# Side-chain substitutions in a nanobody against a CaMKII association-domain protein

The target is a calcium/calmodulin-dependent protein kinase II association-domain-containing protein from the Terrabacteria group, possibly just one domain of it.

Target sequence: MEGEAELWNFLERHLRSIYEGDWATYEATTHEELSLYEWFVTPHRLDGLPFHRFMVEKNWATRGRAYRLDLLEKRLQRYGDVAIFSYTLLLTVEEEAGLRHRAVNESRVAVRFPEGWKVVHVHKSPAG

Starting nanobody, numbered sequentially along the chain: QVQLQESGGGLVQAGSSLRLACAATGSIFRIGMTGWYRQAPGKQRGMVAIILSSGSSGYADSVKGRFTISRDNAKNTVYLQMNSLKPEDTATYYCHAVESDDPNLLYATRSYWGQGTQVTVSS

A model of the two together, with the target as the first chain:
Amino acid sequence: MEGEAELWNFLERHLRSIYEGDWATYEATTHEELSLYEWFVTPHRLDGLPFHRFMVEKNWATRGRAYRLDLLEKRLQRYGDVAIFSYTLLLTVEEEAGLRHRAVNESRVAVRFPEGWKVVHVHKSPAG
Amino acid sequence: QVQLQESGGGLVQAGSSLRLACAATGSIFRIGMTGWYRQAPGKQRGMVAIILSSGSSGYADSVKGRFTISRDNAKNTVYLQMNSLKPEDTATYYCHAVESDDPNLLYATRSYWGQGTQVTVSS
């Protein structure tokens, strides 16, 4: 049975796939019926993967810039085969003018399937 | 502020074409992504097509091959060419723009929506 550290490693692999443009890993760690709240895109829920595929493949990747992800105020709630991850994601990127930071409050829900854990729901909100 | 004005919607027969336009005005200097979303009654608003300031574009599977998004930088206008329209394309179509000072939208701060334009496709 997976321990807490293994679950956080799963989440970090999932998150890094976004910023490294790694669609194969993102798809493997995400359920095809994913639901998403992304406040700067729409006040409404987005369902499915087409938006994420475009953003992972074409947009959010750091494209060779040095970067760091830090998960602050981490909390894992596990209920059998369901895991709820809550944290503030701090993205730090090396830009020409120096280091730049973005903070986002996120929650992600993952479920264990026979083929492994998959993220099924993402909610993002401003971190201030 | 950014204002978005959609035009080009209407009632058409299945198989017809329409071209939607989304004209942007105001503080448009920092728009990094523009797109079209649609919402049918009783459904959630869903992505139809998006285009980055770089020119890269993406489409929902249901419209690939039939719809084309393009931009005219001189007019600050984004177009959605909709060919081979089907009754299931009936929806309110909304223009959307994301403000960012980074082309990769890593530092996106907010977005803007138009009021929507109705597209109705009869059989």

All structures and binding effects described here are computed, and none is measured.

## CDR3 at the target's loops and strands

With V98W in place, predicted binding falls sharply. The binder's V98, in CDR3, rests against target F40, whereas the tryptophan variant yields no reliable model of the complex. The indole may be too bulky for this spot. The starting design remains the parent, the best design so far, on which each variant is built.

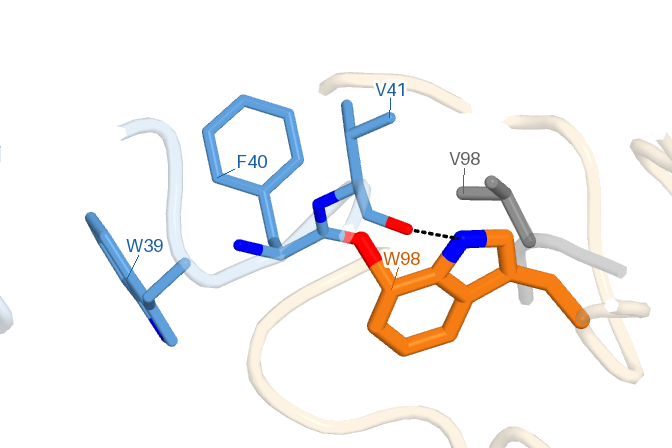
V98W near target W39, F40 and V41, with the old side chain in gray, the new one in orange and target residues in blue. Here and below, any dashes link polar atoms that lie close in one sampled model; the text goes by what most predictions agree on, which may be fewer bonds.

Judged against the parent, Y107I confers diminished predicted binding. The CDR3 tyrosine hydrogen-bonds to target E95 and lies against target R100 and R102; isoleucine keeps only R102. The salt bridge from binder D101 to target R100 also disappears, so the cost may come from unsettling the surrounding loop. Tyrosine stays.

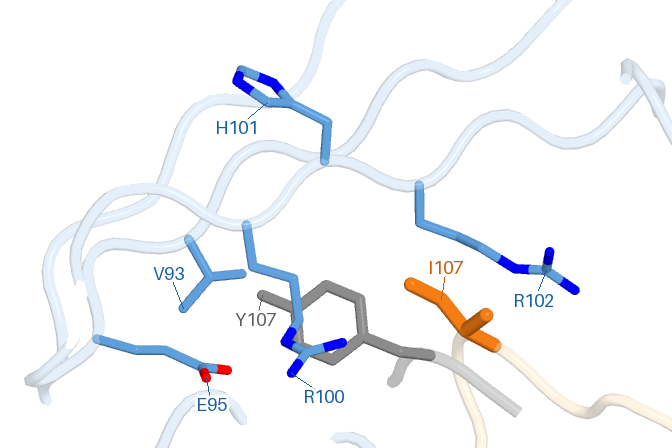
Y107I with target E95, R100 and R102.

## CDR2 and the helical face

The combination of L52P, S57T and S111D has a strongly unfavorable predicted effect and is dropped. In the parent's CDR2, L52 contacts target F54 and N59, and S57 grazes F54. In CDR3, S111 hydrogen-bonds to the backbone of target F40. The variant cannot be placed with confidence. Proline could distort CDR2, or aspartate could spoil the hydrogen bond, but their effects are not separable.

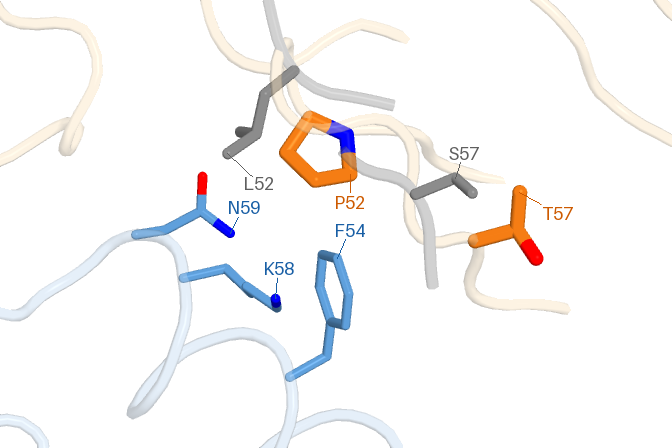
L52P and S57T with target F54, K58 and N59.

What G58W produces is much tighter predicted binding. The CDR2 glycine hardly reaches target F54, while tryptophan lies against both F51 and F54. Covering these helical phenylalanines with a large aromatic ring probably explains the gain. Binder M33 and M47 also pick up contacts with target M55 and L46, respectively. This variant becomes the parent.

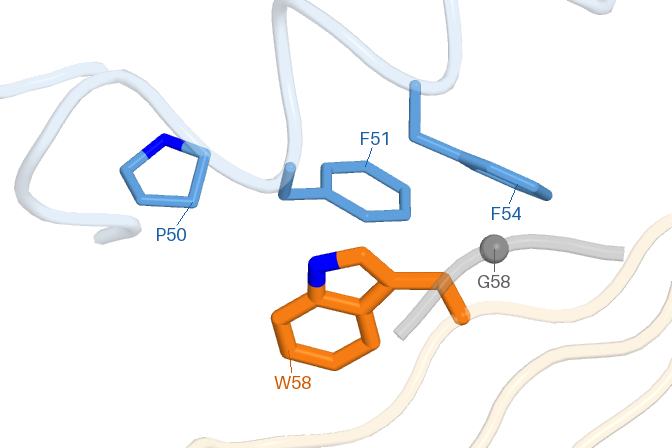
G58W with target P50, F51 and F54.

With L52A and S57E together, modelled binding drops steeply. Binder L52 sits against target F54 and K58, but alanine only brushes target N59, and the nanobody shifts its pose. Position 57 stays marginal as glutamate. Losing the leucine's nonpolar bulk is a plausible cause, though untested alone. Neither substitution is kept.

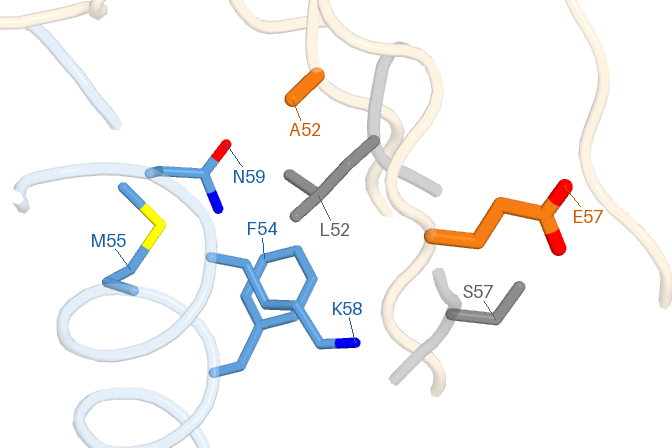
L52A and S57E with target F54, M55, K58 and N59.

## Around the target's R102, F51 and F40

Compared with the parent, Y107N confers essentially no change in predicted binding. Asparagine gives up the hydrogen bond to target E95 and only skims target R100 and R102. The tyrosine's contacts thus look dispensable in this parent, and their loss alone is unlikely to explain the isoleucine result. The parent is retained.

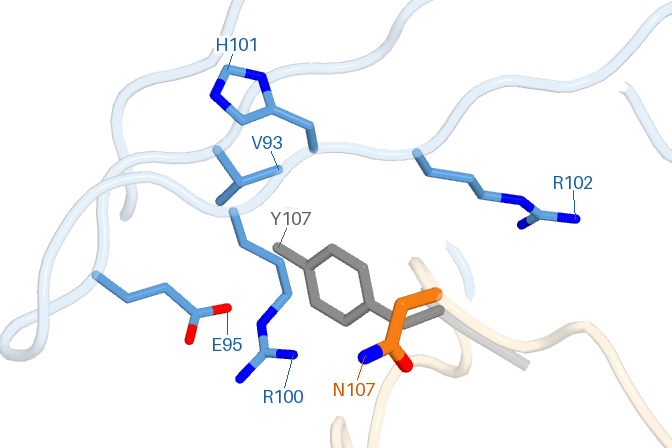
Y107N with target E95, R100 and R102.

The computed effect of L106Y is about neutral. The CDR3 leucine touches target Y19 and makes a backbone hydrogen bond to target R102. Tyrosine contacts target Y19, W60, L91 and R102, and hydrogen-bonds to the W60 backbone. Losses elsewhere, including the salt bridge from binder D102 to target R65, may offset these additions. Leucine stays.

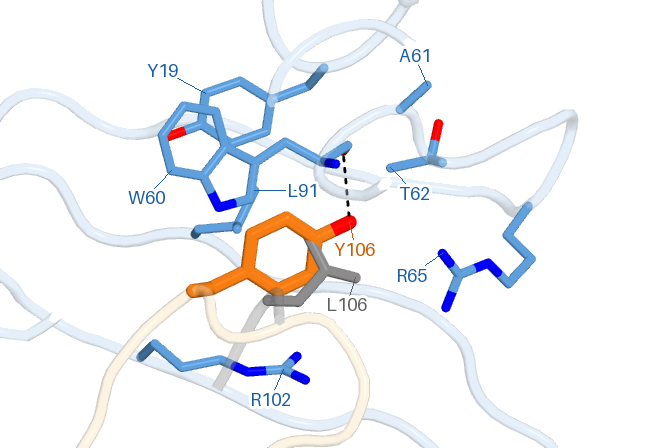
L106Y with target Y19, W60, L91 and R102.

I50T produces practically unaltered predicted binding. Isoleucine and threonine both meet target F51 from CDR2, and binder M33 gains a contact with the same ring. The site appears to tolerate a smaller, more polar branched side chain without rewarding it, and the substitution is not adopted.

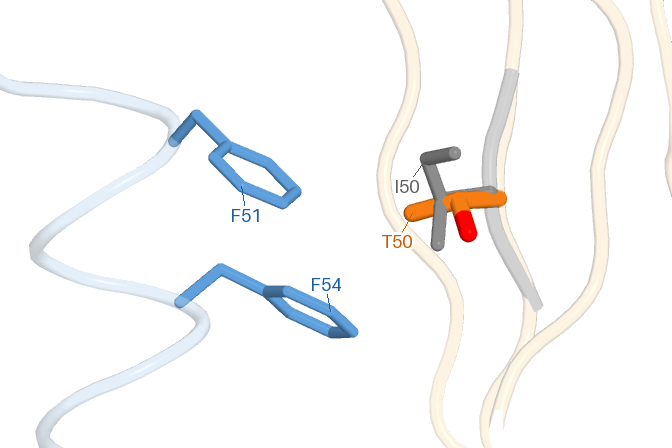
I50T with target F51 and F54.

With S57Y in place, predicted binding falls. Tyrosine makes no more than the serine's glancing contact with target F54, while binder M33 loses target M55 and binder L52 loses target K58. The ring may disturb its neighbors without finding a surface of its own, unlike the tryptophan next door. Serine is kept.

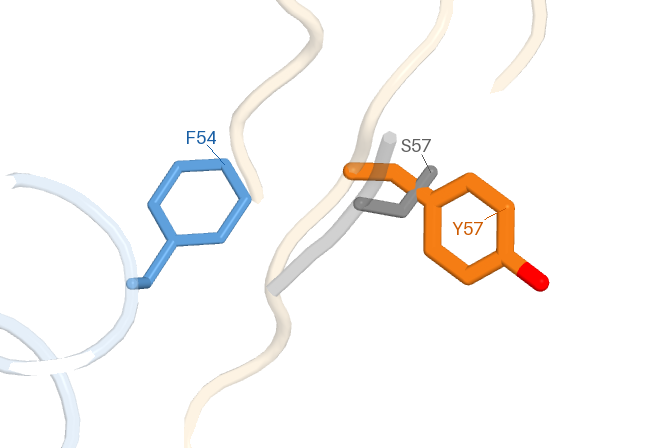
S57Y beside target F54.

Judged against the parent, A108I leaves modelled binding about the same. The CDR3 alanine touches target F40 and forms a backbone hydrogen bond with target R102. Isoleucine adds contact with target W39 but loses that bond, and binder H96 loses its bond to the backbone of target V41. The exchange seems roughly even and is not carried forward.

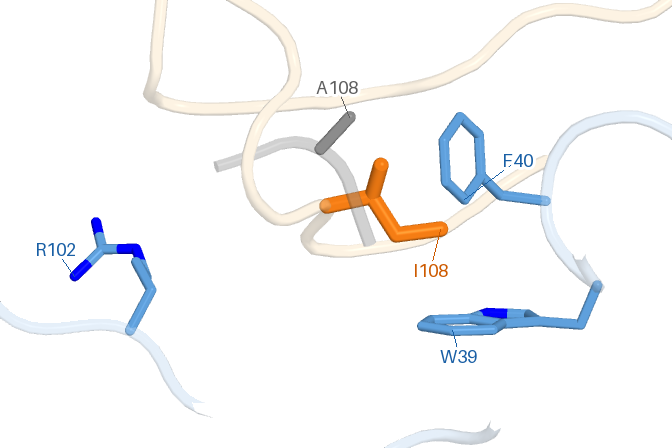
A108I with target W39, F40 and R102.

Y107F and R110G, both in CDR3, have no appreciable joint effect on predicted binding. Lacking a hydroxyl, phenylalanine cannot hydrogen-bond to target E95, but it extends its contacts from target R100 and R102 to V93 and H101. Binder position 110 has no consistent partner as either residue. The E95 bond again looks optional, and the parent is unchanged.

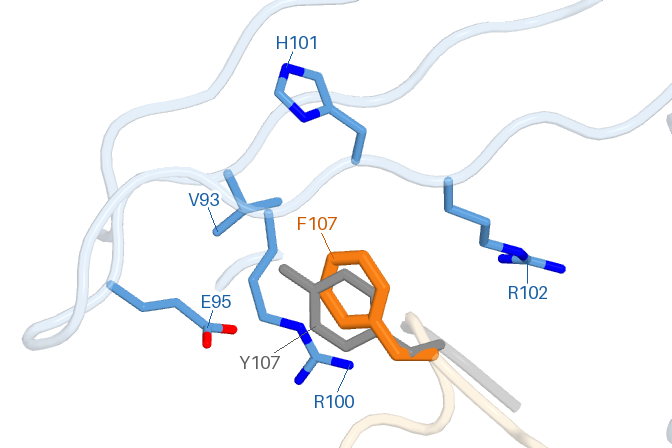
Y107F with target V93, E95, R100, H101 and R102.

## The target's surface from F54 to R65

What D101F and N104R produce together is weaker predicted binding. At binder position 101, phenylalanine trades the salt bridge with target R100 for nonpolar contacts with target F40, V41 and M55. At 104, arginine loses the asparagine's hydrogen bonds to target N59, A61 and R63 and brings a positive charge near target R65. The pose shifts. Either CDR3 change could be responsible, and both are discarded.

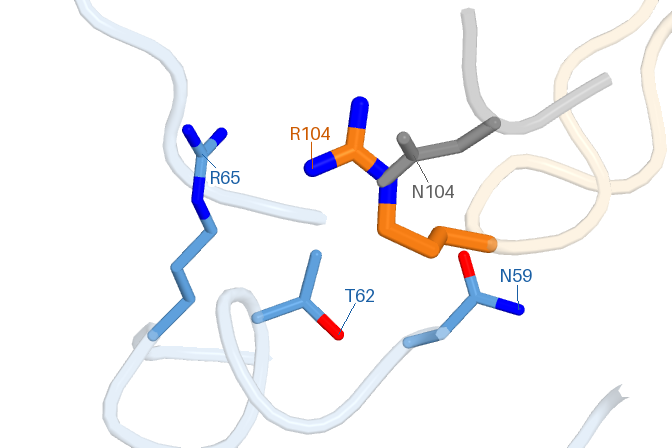
N104R with target N59, T62 and R65, the old binder laid onto the new pose.

With S57T and L105I in place, predicted binding rises. Binder position 57 still only grazes target F54. In CDR3, L105 offers a backbone hydrogen bond to target R102, whereas isoleucine nestles against target M55 and W60 and bonds through its backbone to target N59. This nonpolar fit is the more visible explanation, although neither substitution is tested alone. Both enter the new parent.

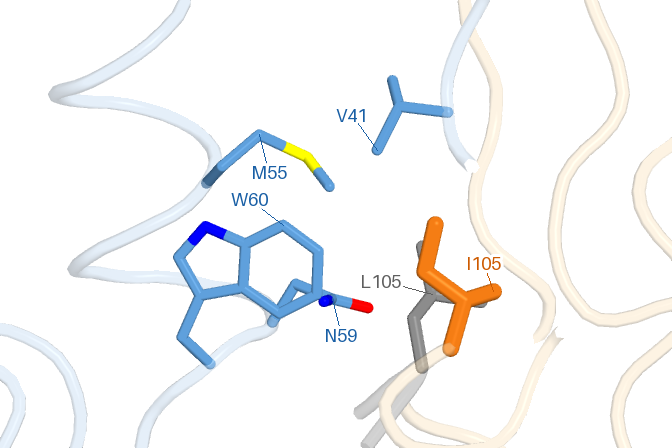
L105I with target V41, M55, N59 and W60.

Relative to that parent, M33V, S56I and I105E confer greatly diminished predicted binding. In CDR1, valine keeps the methionine's contact with target V41. In CDR2, isoleucine at 56 keeps target F54 but loses K58. Glutamate at 105 leaves target M55 and W60 and touches only N59. A carboxylate is probably a poor match for that nonpolar patch, but the other changes may contribute. All are set aside.

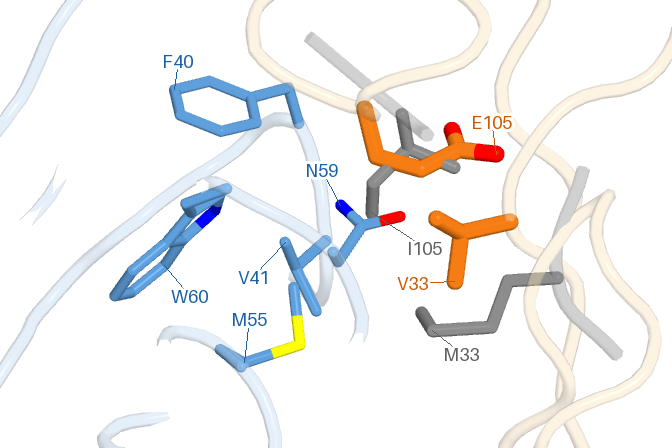
I105E and M33V with target V41, M55, N59 and W60.

The predicted effect of I50L with S56D is unfavorable. Leucine at binder position 50 meets target F51 more fully than isoleucine does in this parent. Aspartate at 56 forms a salt bridge with target K58 but gives up the serine's contact with target F54. An exposed salt bridge may not repay the water it displaces, though the contacts do not clearly explain the decline. The parent stands.

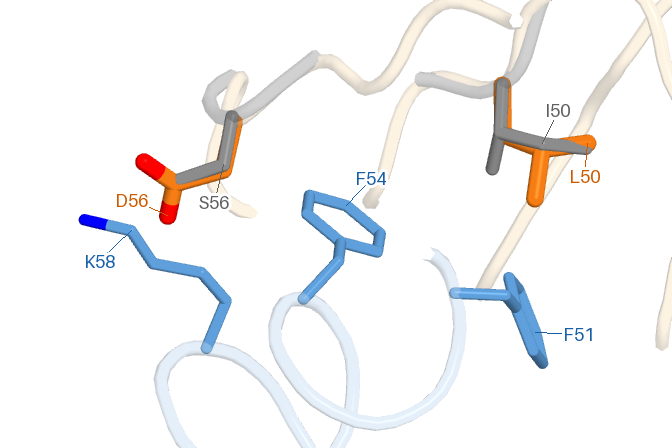
S56D and I50L with target F51, F54 and K58.

## CDR3 between the target's strands and Y19

D102E, Y107W and R110G together produce tighter predicted binding. The longer acid at binder position 102 moves its salt bridge from target R65 to R100, while staying near the like charge of target E95. Tryptophan at 107 spreads across target L91, V93, R100, H101 and R102, where tyrosine reaches only the arginines. Position 110 still has no lasting contact. An indole suits such a mix of aliphatic and cationic side chains, but the gain belongs to the set, which becomes the parent.

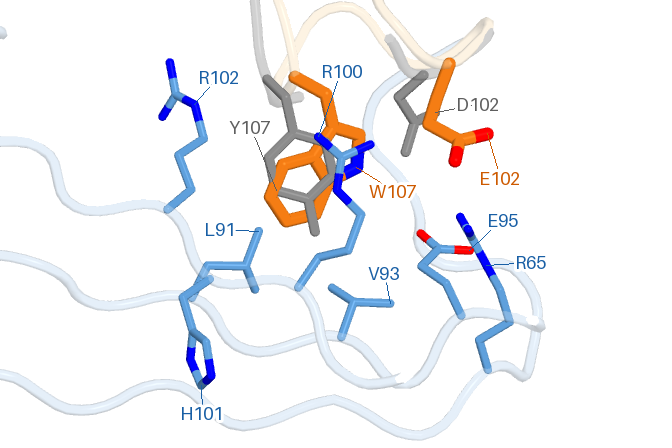
Y107W and D102E with target R65, L91, V93, E95, R100 and R102.

With S56A, L106P and W107Y in place, predicted binding falls a long way. Alanine at binder position 56 preserves the contacts with target F54 and K58. Proline at 106 all but abandons the leucine's seat among target Y19, F40, W60 and R102, and loses its backbone hydrogen bond to R102. The pose shifts, and tyrosine at 107 turns toward target Y19 and E106. Since earlier parents carry Y107, the rigid proline, which has no backbone NH, is the main suspect. The variant is dropped.

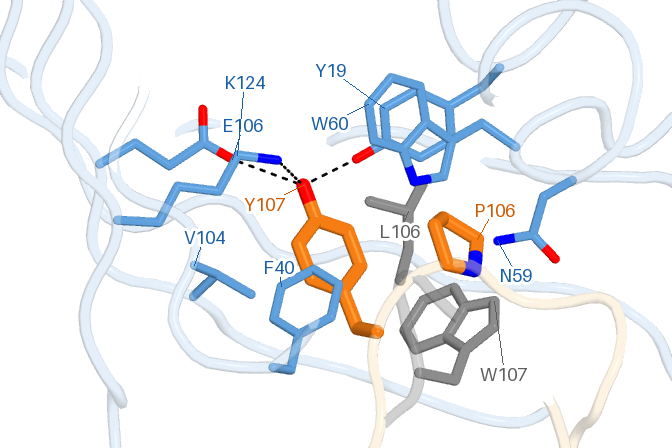
W107Y and L106P with target Y19, F40, W60 and E106, the old binder laid onto the new pose.

Judged against the parent, P103R and L106D confer much weaker predicted binding. Arginine at binder position 103 loses the proline's backbone hydrogen bond to target N59. Aspartate at 106 hydrogen-bonds to target Y19 and W60, but it gives up the leucine's nonpolar packing and lies near the negative charge of target E38. Placing an acid in this aromatic site is probably costly, although its share is not isolated. Neither substitution is kept.

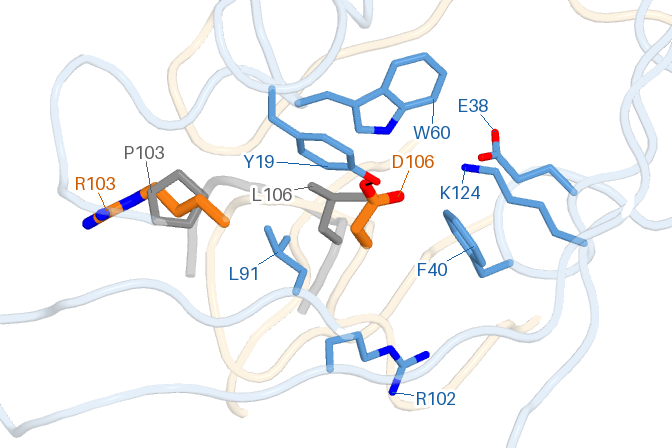
L106D and P103R with target Y19, E38, F40, W60 and R102.

## What the target asks of a binder

The best design carries S57T, G58W, D102E, L105I, Y107W and R110G. Its interface is modelled with confidence, and its predicted binding is far better than that of the starting nanobody.

Final sequence: QVQLQESGGGLVQAGSSLRLACAATGSIFRIGMTGWYRQAPGKQRGMVAIILSSGSTWYADSVKGRFTISRDNAKNTVYLQMNSLKPEDTATYYCHAVESDEPNILWATGSYWGQGTQVTVSS

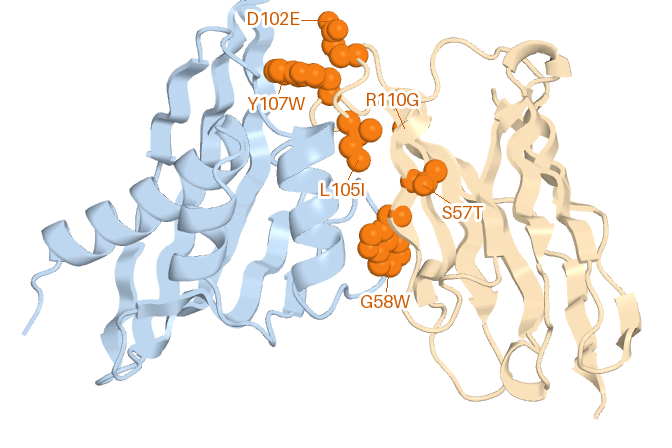
The final complex, with the target in pale blue, the binder in pale orange and side chains that differ from the start as orange spheres.

The predictions favor nonpolar cover on the target's helical face. Binder W58 against target F51 and F54 is the best-supported choice, as the only gain traced to a single substitution. Binder L52 spans target F54, M55, K58 and N59, and I105 adds to the cover on M55. The binder's framework supports these through Y37, R45, M47 and W113, which meet the target's loop from T42 to L46.

In CDR3, the predictions favor leucine, or equally tyrosine, at 106, among target Y19 and W60. The best design pairs W107 across the target's strands with acidic residues at 101 and 102 facing target R100, although position 107 also tolerates asparagine in an earlier parent. Binder P103, N104 and I105 hold target N59 through hydrogen bonds involving the backbone.

The predictions argue against tryptophan at binder position 98, tyrosine at 57 and isoleucine at 107. Less certainly, because they appear only in combinations, they disfavor proline or alanine at 52, aspartate at 56, arginine at 103 or 104, glutamate at 105, and proline or aspartate at 106. Overall, they favor filling the target's nonpolar patches while preserving the contacts of neighboring binder residues.